The target is DNA polymerase III subunit chi from Paracoccaceae: MGVLRFYHLTRAPVEQTLPKLLRRALDAGMRVQMRCSTAERAAWFDQKLWFGSDDPFLPHGVAGGEHDALQPILLDPEDRLHAGIDCLMCLEGAPVSPEDVAQLDRTFIFFDGHDADALAHARGQWKVLTGAGLGAEYWSEASGRWAMERSVPAADQRA

The starting binder is a nanobody: QVQLQESGGGLVQAGGSLRLSCVASGRSISNDISVWFRQAPGKERKFVAAILDDEIKYAESVKGRFTISRDNAKNTVHLQMNSLKPEDTAVYYCHSRKIGGAPEYWGKGTQVTVSS

The site centres on a target helix carrying Asp46, Gln47, Trp50 and Phe51, beside a loop containing Asp55 and Phe57. The binder's CDR1, CDR2 and framework cover the aromatic rings, while CDR3 reaches Asp46. Numbering runs sequentially along each chain, not by an antibody scheme.

All structures and binding changes here are computed, not observed. Each variant changes the binder and is compared with the running best, initially the starting design.

## Positions 55 and 57

What does Glu55Gly + Lys57Val do in CDR2? The variant ranks far lower, with no reliable binding geometry. Glu55 hydrogen-bonds to target Gln47, Lys57 to the backbone of target Asp55, and both lie against target Phe51. Neither replacement can make side-chain hydrogen bonds, though the pairing hides which loss matters more.

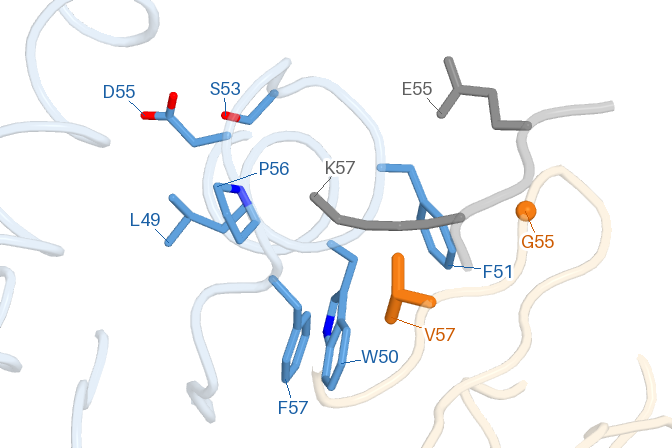
Glu55Gly + Lys57Val near target Phe51, Asp55 and Phe57, with old side chains gray, new ones orange and target residues blue. Each close-up shows one of several predicted models, with close polar atoms joined by dashes; some don't hold up in repeat predictions, and the text doesn't count them.

## Positions 51 and 97

How does Ile51Val + Arg97Tyr fare? It is expected to be a weaker binder. CDR2 position 51 only grazes target Phe51 either way. In CDR3, tyrosine trades arginine's salt bridge to target Asp46 for a hydrogen bond and packing against Asp46 and Trp50. The lost charge pairing is the likelier cause, but it is not isolated.

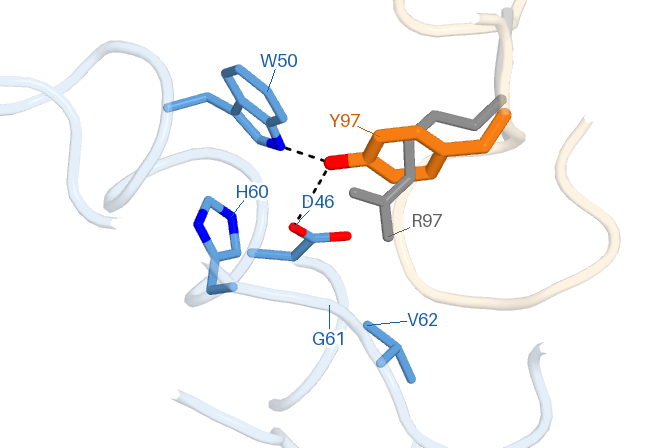
Arg97Tyr beside target Asp46 and Trp50.

## Positions 52 and 104

What follows from Leu52Val + Glu104Leu? The pair is predicted to be very harmful, leaving the binder's placement uncertain. Leu52 in CDR2 rests against target Gln47 and Phe51, whereas Glu104 in CDR3 merely brushes a target loop. Valine's shorter reach is a plausible cause, although either change could contribute.

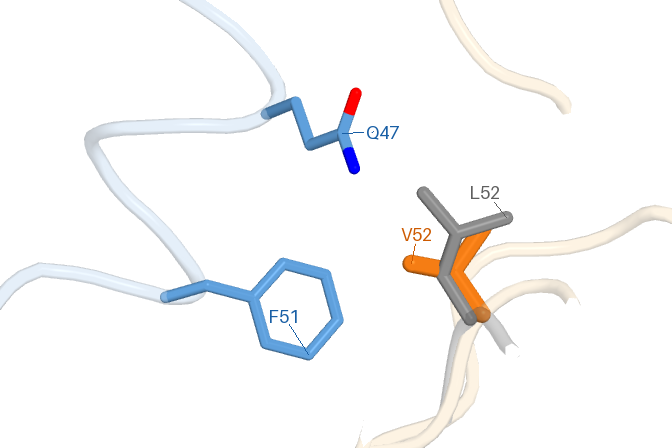
Leu52Val beside target Gln47 and Phe51.

## Positions 51 and 100

How does Ile51Trp + Gly100Pro compare? It ranks much worse and yields no dependable complex. Gly100 in CDR3 hydrogen-bonds through its backbone to target Asp46, and proline both restricts the backbone and lacks an amide hydrogen. Tryptophan also adds bulk where Ile51 has little target contact, so either could be responsible.

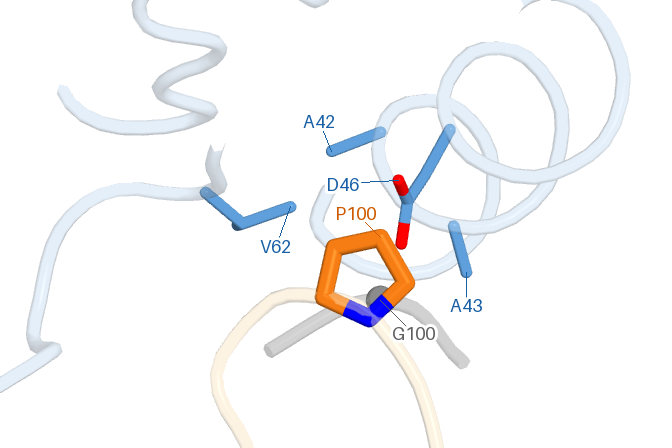
Gly100Pro near target Ala43 and Asp46, overlaid on the earlier design's pose.

## Position 101

What does Gly101Pro do in CDR3? This variant ranks lower. Glycine skims target Asp46 and Val62, while proline sits against Val62 and Gly64. Binder Glu104 gains a hydrogen bond to target Gln71, but binder Ala50 loses contact with target Trp50. Proline's rigid backbone may cost more than the new contacts repay.

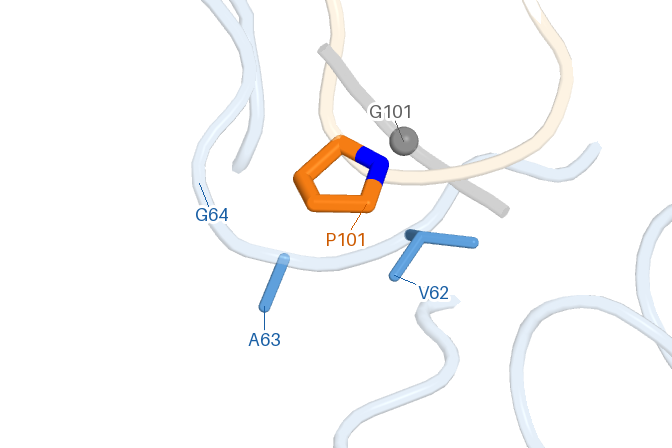
Gly101Pro beside target Val62 and Gly64.

## Position 99

What is the effect of Ile99Arg in CDR3? The variant is expected to be a far weaker binder, and its docking is unresolved. Isoleucine lies against target Asp46 and Gln47. Despite the nearby negative charge, this position seems to suit compact nonpolar packing, perhaps because binder Arg97 already pairs with Asp46.

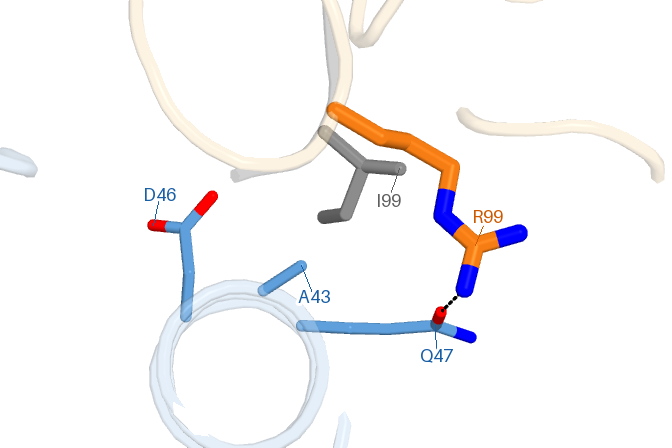
Ile99Arg beside target Ala43, Asp46 and Gln47.

## Position 33

How does Ile33Met fare in CDR1? It ranks worse. Both side chains touch target Trp50 and Phe51, so the contacts do not explain the drop. Branched isoleucine may fit the rings more snugly than flexible methionine.

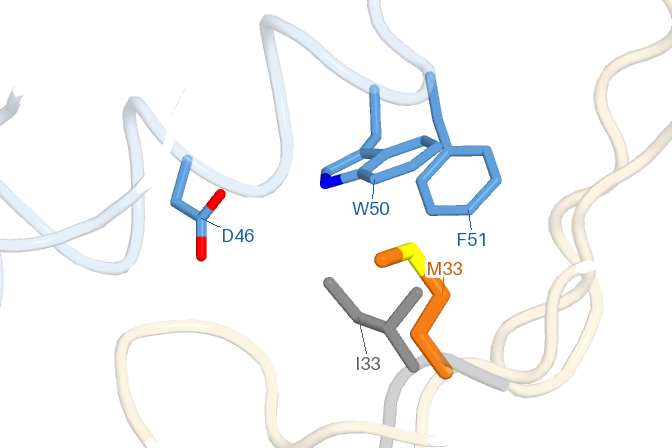
Ile33Met beside target Trp50 and Phe51.

## Position 33 again

And Ile33Thr? The change is predicted to be very harmful, with no trustworthy placement. Threonine keeps isoleucine's branching but is smaller and carries a hydroxyl, probably a poor match for target Trp50 and Phe51. Together with methionine, it suggests that both shape and nonpolar character matter.

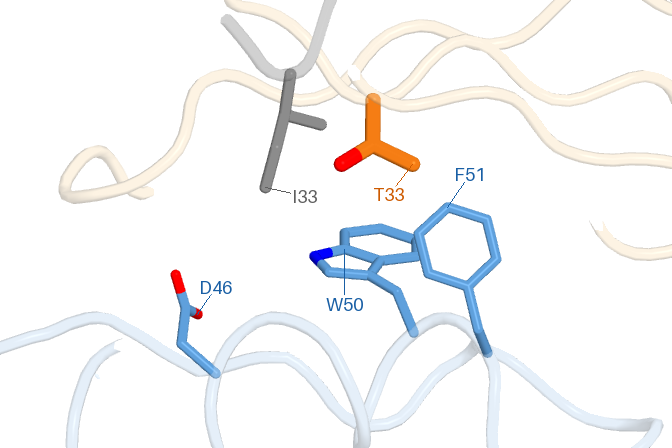
Ile33Thr beside target Trp50 and Phe51.

## Position 52

What comes of Leu52Pro? It ranks far lower, and the model cannot settle on a complex. Proline lacks leucine's reach toward target Gln47 and Phe51 and may also distort CDR2.

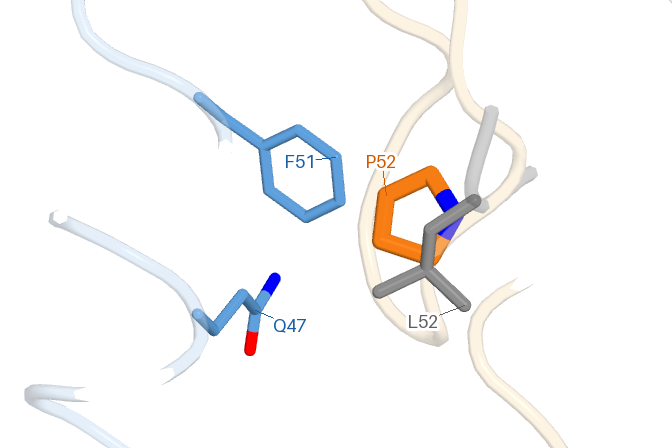
Leu52Pro beside target Gln47 and Phe51.

## Position 100

How does Gly100Arg compare? A much weaker binder is expected, with no clear docking. Glycine brings the CDR3 backbone within hydrogen-bonding distance of target Asp46. A large side chain may prevent that approach, even with a complementary charge.

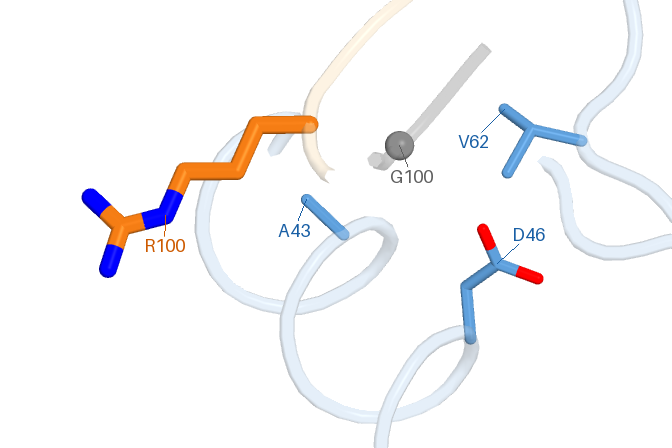
Gly100Arg near target Ala43, Asp46 and Val62.

## Position 57

What does Lys57Arg do? It ranks higher and becomes the running best. Arginine keeps lysine's contacts with target Phe51 and Phe57 and its bond to the Asp55 backbone, adding bonds to the backbone of target Leu49 and Trp50. Its guanidinium group suits backbone carbonyls, which may explain the gain in this setting. Meanwhile, target Trp50 gains contact with binder Arg97 and loses it with binder Ala50.

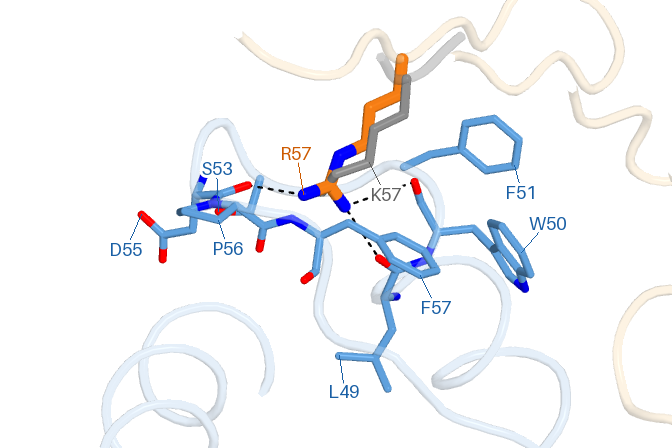
Lys57Arg among target Leu49, Trp50, Phe51, Asp55 and Phe57.

## Positions 56 and 101

What happens with Ile56Thr + Gly101Phe? The pair is predicted to be helpful and joins Arg57 in the running best. Position 56 in CDR2 still only grazes target Phe51, and Phe101 only brushes target Val62. Elsewhere, binder Glu104 bonds to target Gln71, binder Ile99 gains packing against target Asp46, and binder Arg57 replaces Arg97 against target Trp50. The benefit may be indirect, and neither change can be credited alone.

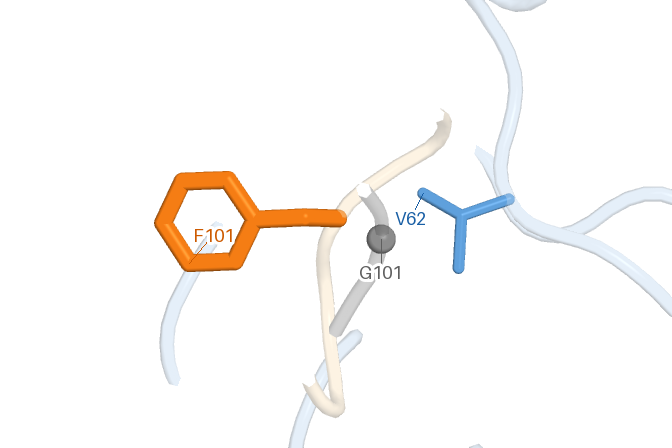
Gly101Phe beside target Val62.

## Position 97

How does Arg97Gly fare? It ranks far worse, without a credible bound arrangement. Glycine cannot form the salt bridge to target Asp46 and leaves empty space. This single change supports the idea that losing arginine also hurt the tyrosine variant.

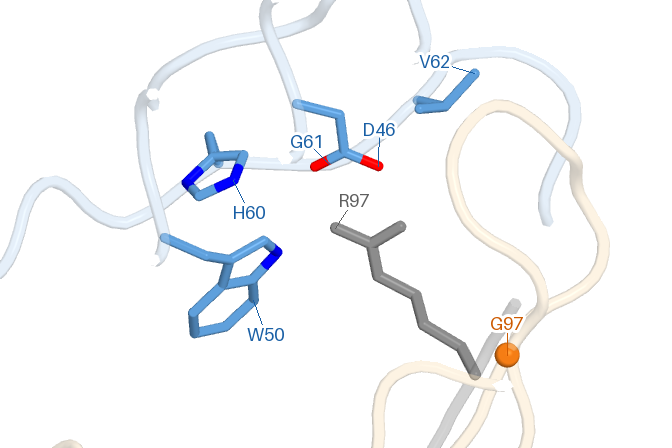
Arg97Gly near target Asp46 and Trp50.

## Position 57 again

What does Arg57Lys do now? The variant is expected to be a stronger binder and becomes the running best, retaining Thr56 and Phe101. Lysine keeps arginine's bonds to the backbone of target Trp50, Ser53 and Asp55 and its contact with Phe51, but loses the Leu49 bond and Trp50 packing. Binder Ala50 shifts from target Phe51 to Trp50.

These contacts do not readily explain the gain. Since the opposite swap ranks higher before Ile56Thr + Gly101Phe, the preference may depend on the surrounding residues.

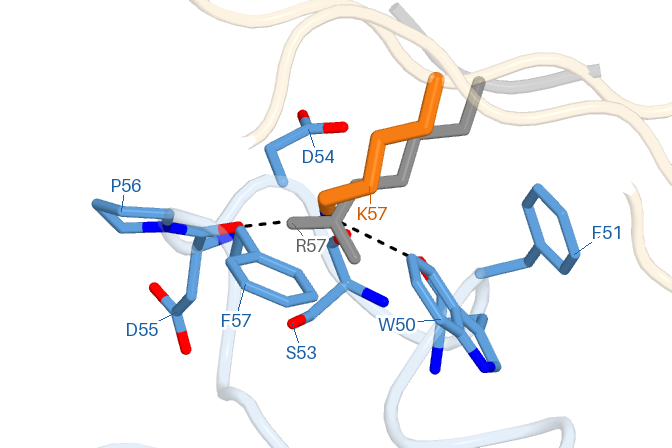
Arg57Lys among target Trp50, Phe51, Ser53 and Asp55.

## Position 52 again

What is the effect of Leu52Ile? It ranks much lower. Isoleucine still meets target Phe51 but loses Gln47. Like valine and proline, it lacks leucine's forked tip, which may be what spans both residues.

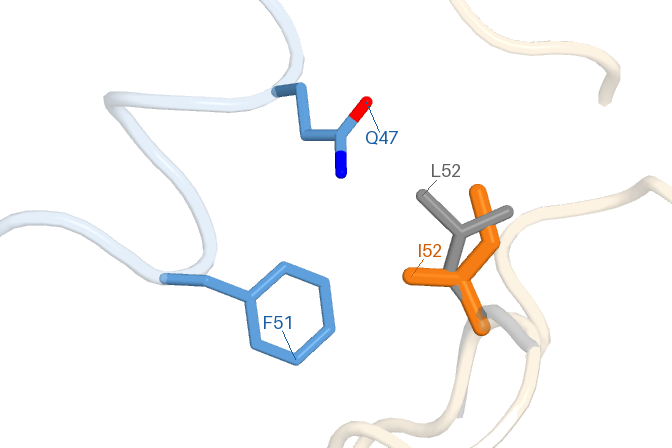
Leu52Ile beside target Gln47 and Phe51.

## Positions 33 and 35

How does Ile33Arg + Val35Lys compare? The pair is predicted to be very harmful, and the binding geometry becomes uncertain. Both original CDR1 residues cover target Trp50, and Ile33 also meets Phe51. Burying long, charged side chains there is probably costly, though their effects cannot be separated.

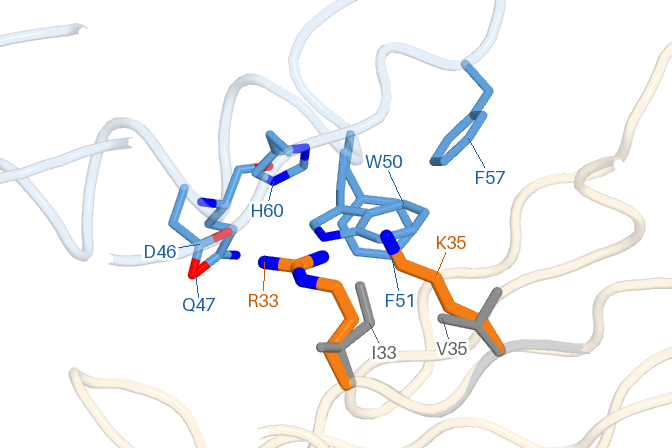
Ile33Arg + Val35Lys near target Trp50 and Phe51, overlaid on the earlier design's pose.

## Positions 33 and 97

What follows from Ile33Pro + Arg97Lys? The variant ranks far worse and has no reliable placement. Proline may disrupt packing against target Trp50 and Phe51, while lysine keeps the charge but perhaps not the geometry for target Asp46. Other replacements of Ile33 rank lower on their own, so lysine need not be the cause.

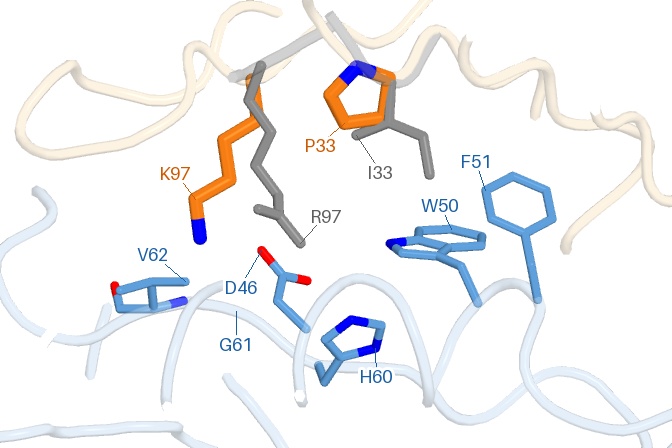
Ile33Pro + Arg97Lys near target Asp46, Trp50 and Phe51, overlaid on the earlier design's pose.

## Position 100 again

What does Gly100Ala do? It is expected to be a far weaker binder. Alanine keeps the backbone bond to target Asp46 and adds contact with target Ala43, while binder Lys57 loses its bond to the target Ser53 backbone. These small shifts hardly explain so large a drop. Alongside proline and arginine, the result suggests a need for glycine's small size or backbone freedom.

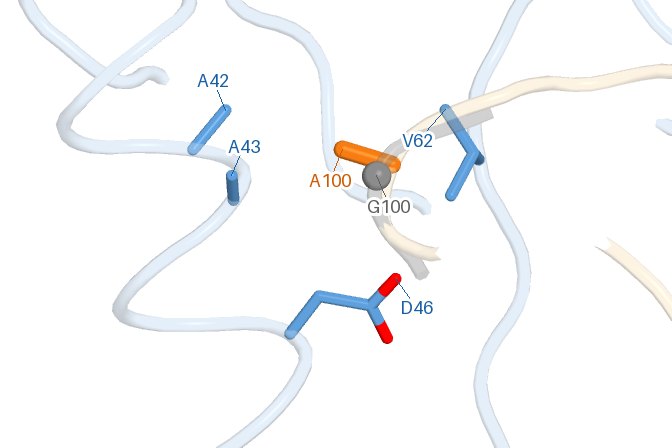
Gly100Ala beside target Ala43 and Asp46.

## The overall best

The best design carries Ile56Thr + Gly101Phe, with lysine restored at position 57. It ranks far higher than the start and has a confidently modelled interface.

Its sequence is: QVQLQESGGGLVQAGGSLRLSCVASGRSISNDISVWFRQAPGKERKFVAAILDDETKYAESVKGRFTISRDNAKNTVHLQMNSLKPEDTAVYYCHSRKIGFAPEYWGKGTQVTVSS

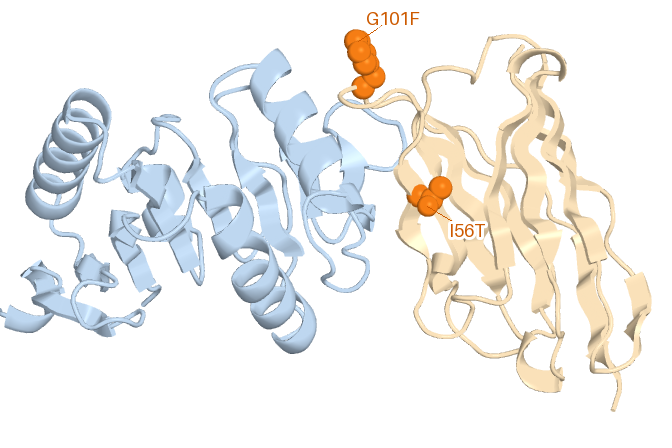
The final complex, with the target pale blue, the binder pale orange and side chains that differ from the start as orange spheres.

The predictions favor a closely fitted nonpolar surface over the target's Trp50, Phe51 and Phe57. The binder supplies it through Ile33, Val35, Ala50, Leu52 and framework Phe37 and Phe47. Shape appears to matter, with isoleucine preferred at 33 and leucine at 52.

Around target Asp46, they favor arginine at binder position 97 for the salt bridge, nonpolar isoleucine at 99 and glycine at 100 for the backbone bond. Binder Glu55 bonds to target Gln47, and position 57 suits a long, positive hydrogen-bond donor facing the target backbone, either lysine or arginine depending on context. Thr56 and Phe101 are favored as a pair despite little direct contact.

The predictions argue against polar or charged replacements in the nonpolar patch, arginine at 99, any added side chain at 100, and proline at the loop positions tried. Even conservative swaps can rank much lower, and an extra contact does not ensure a better design.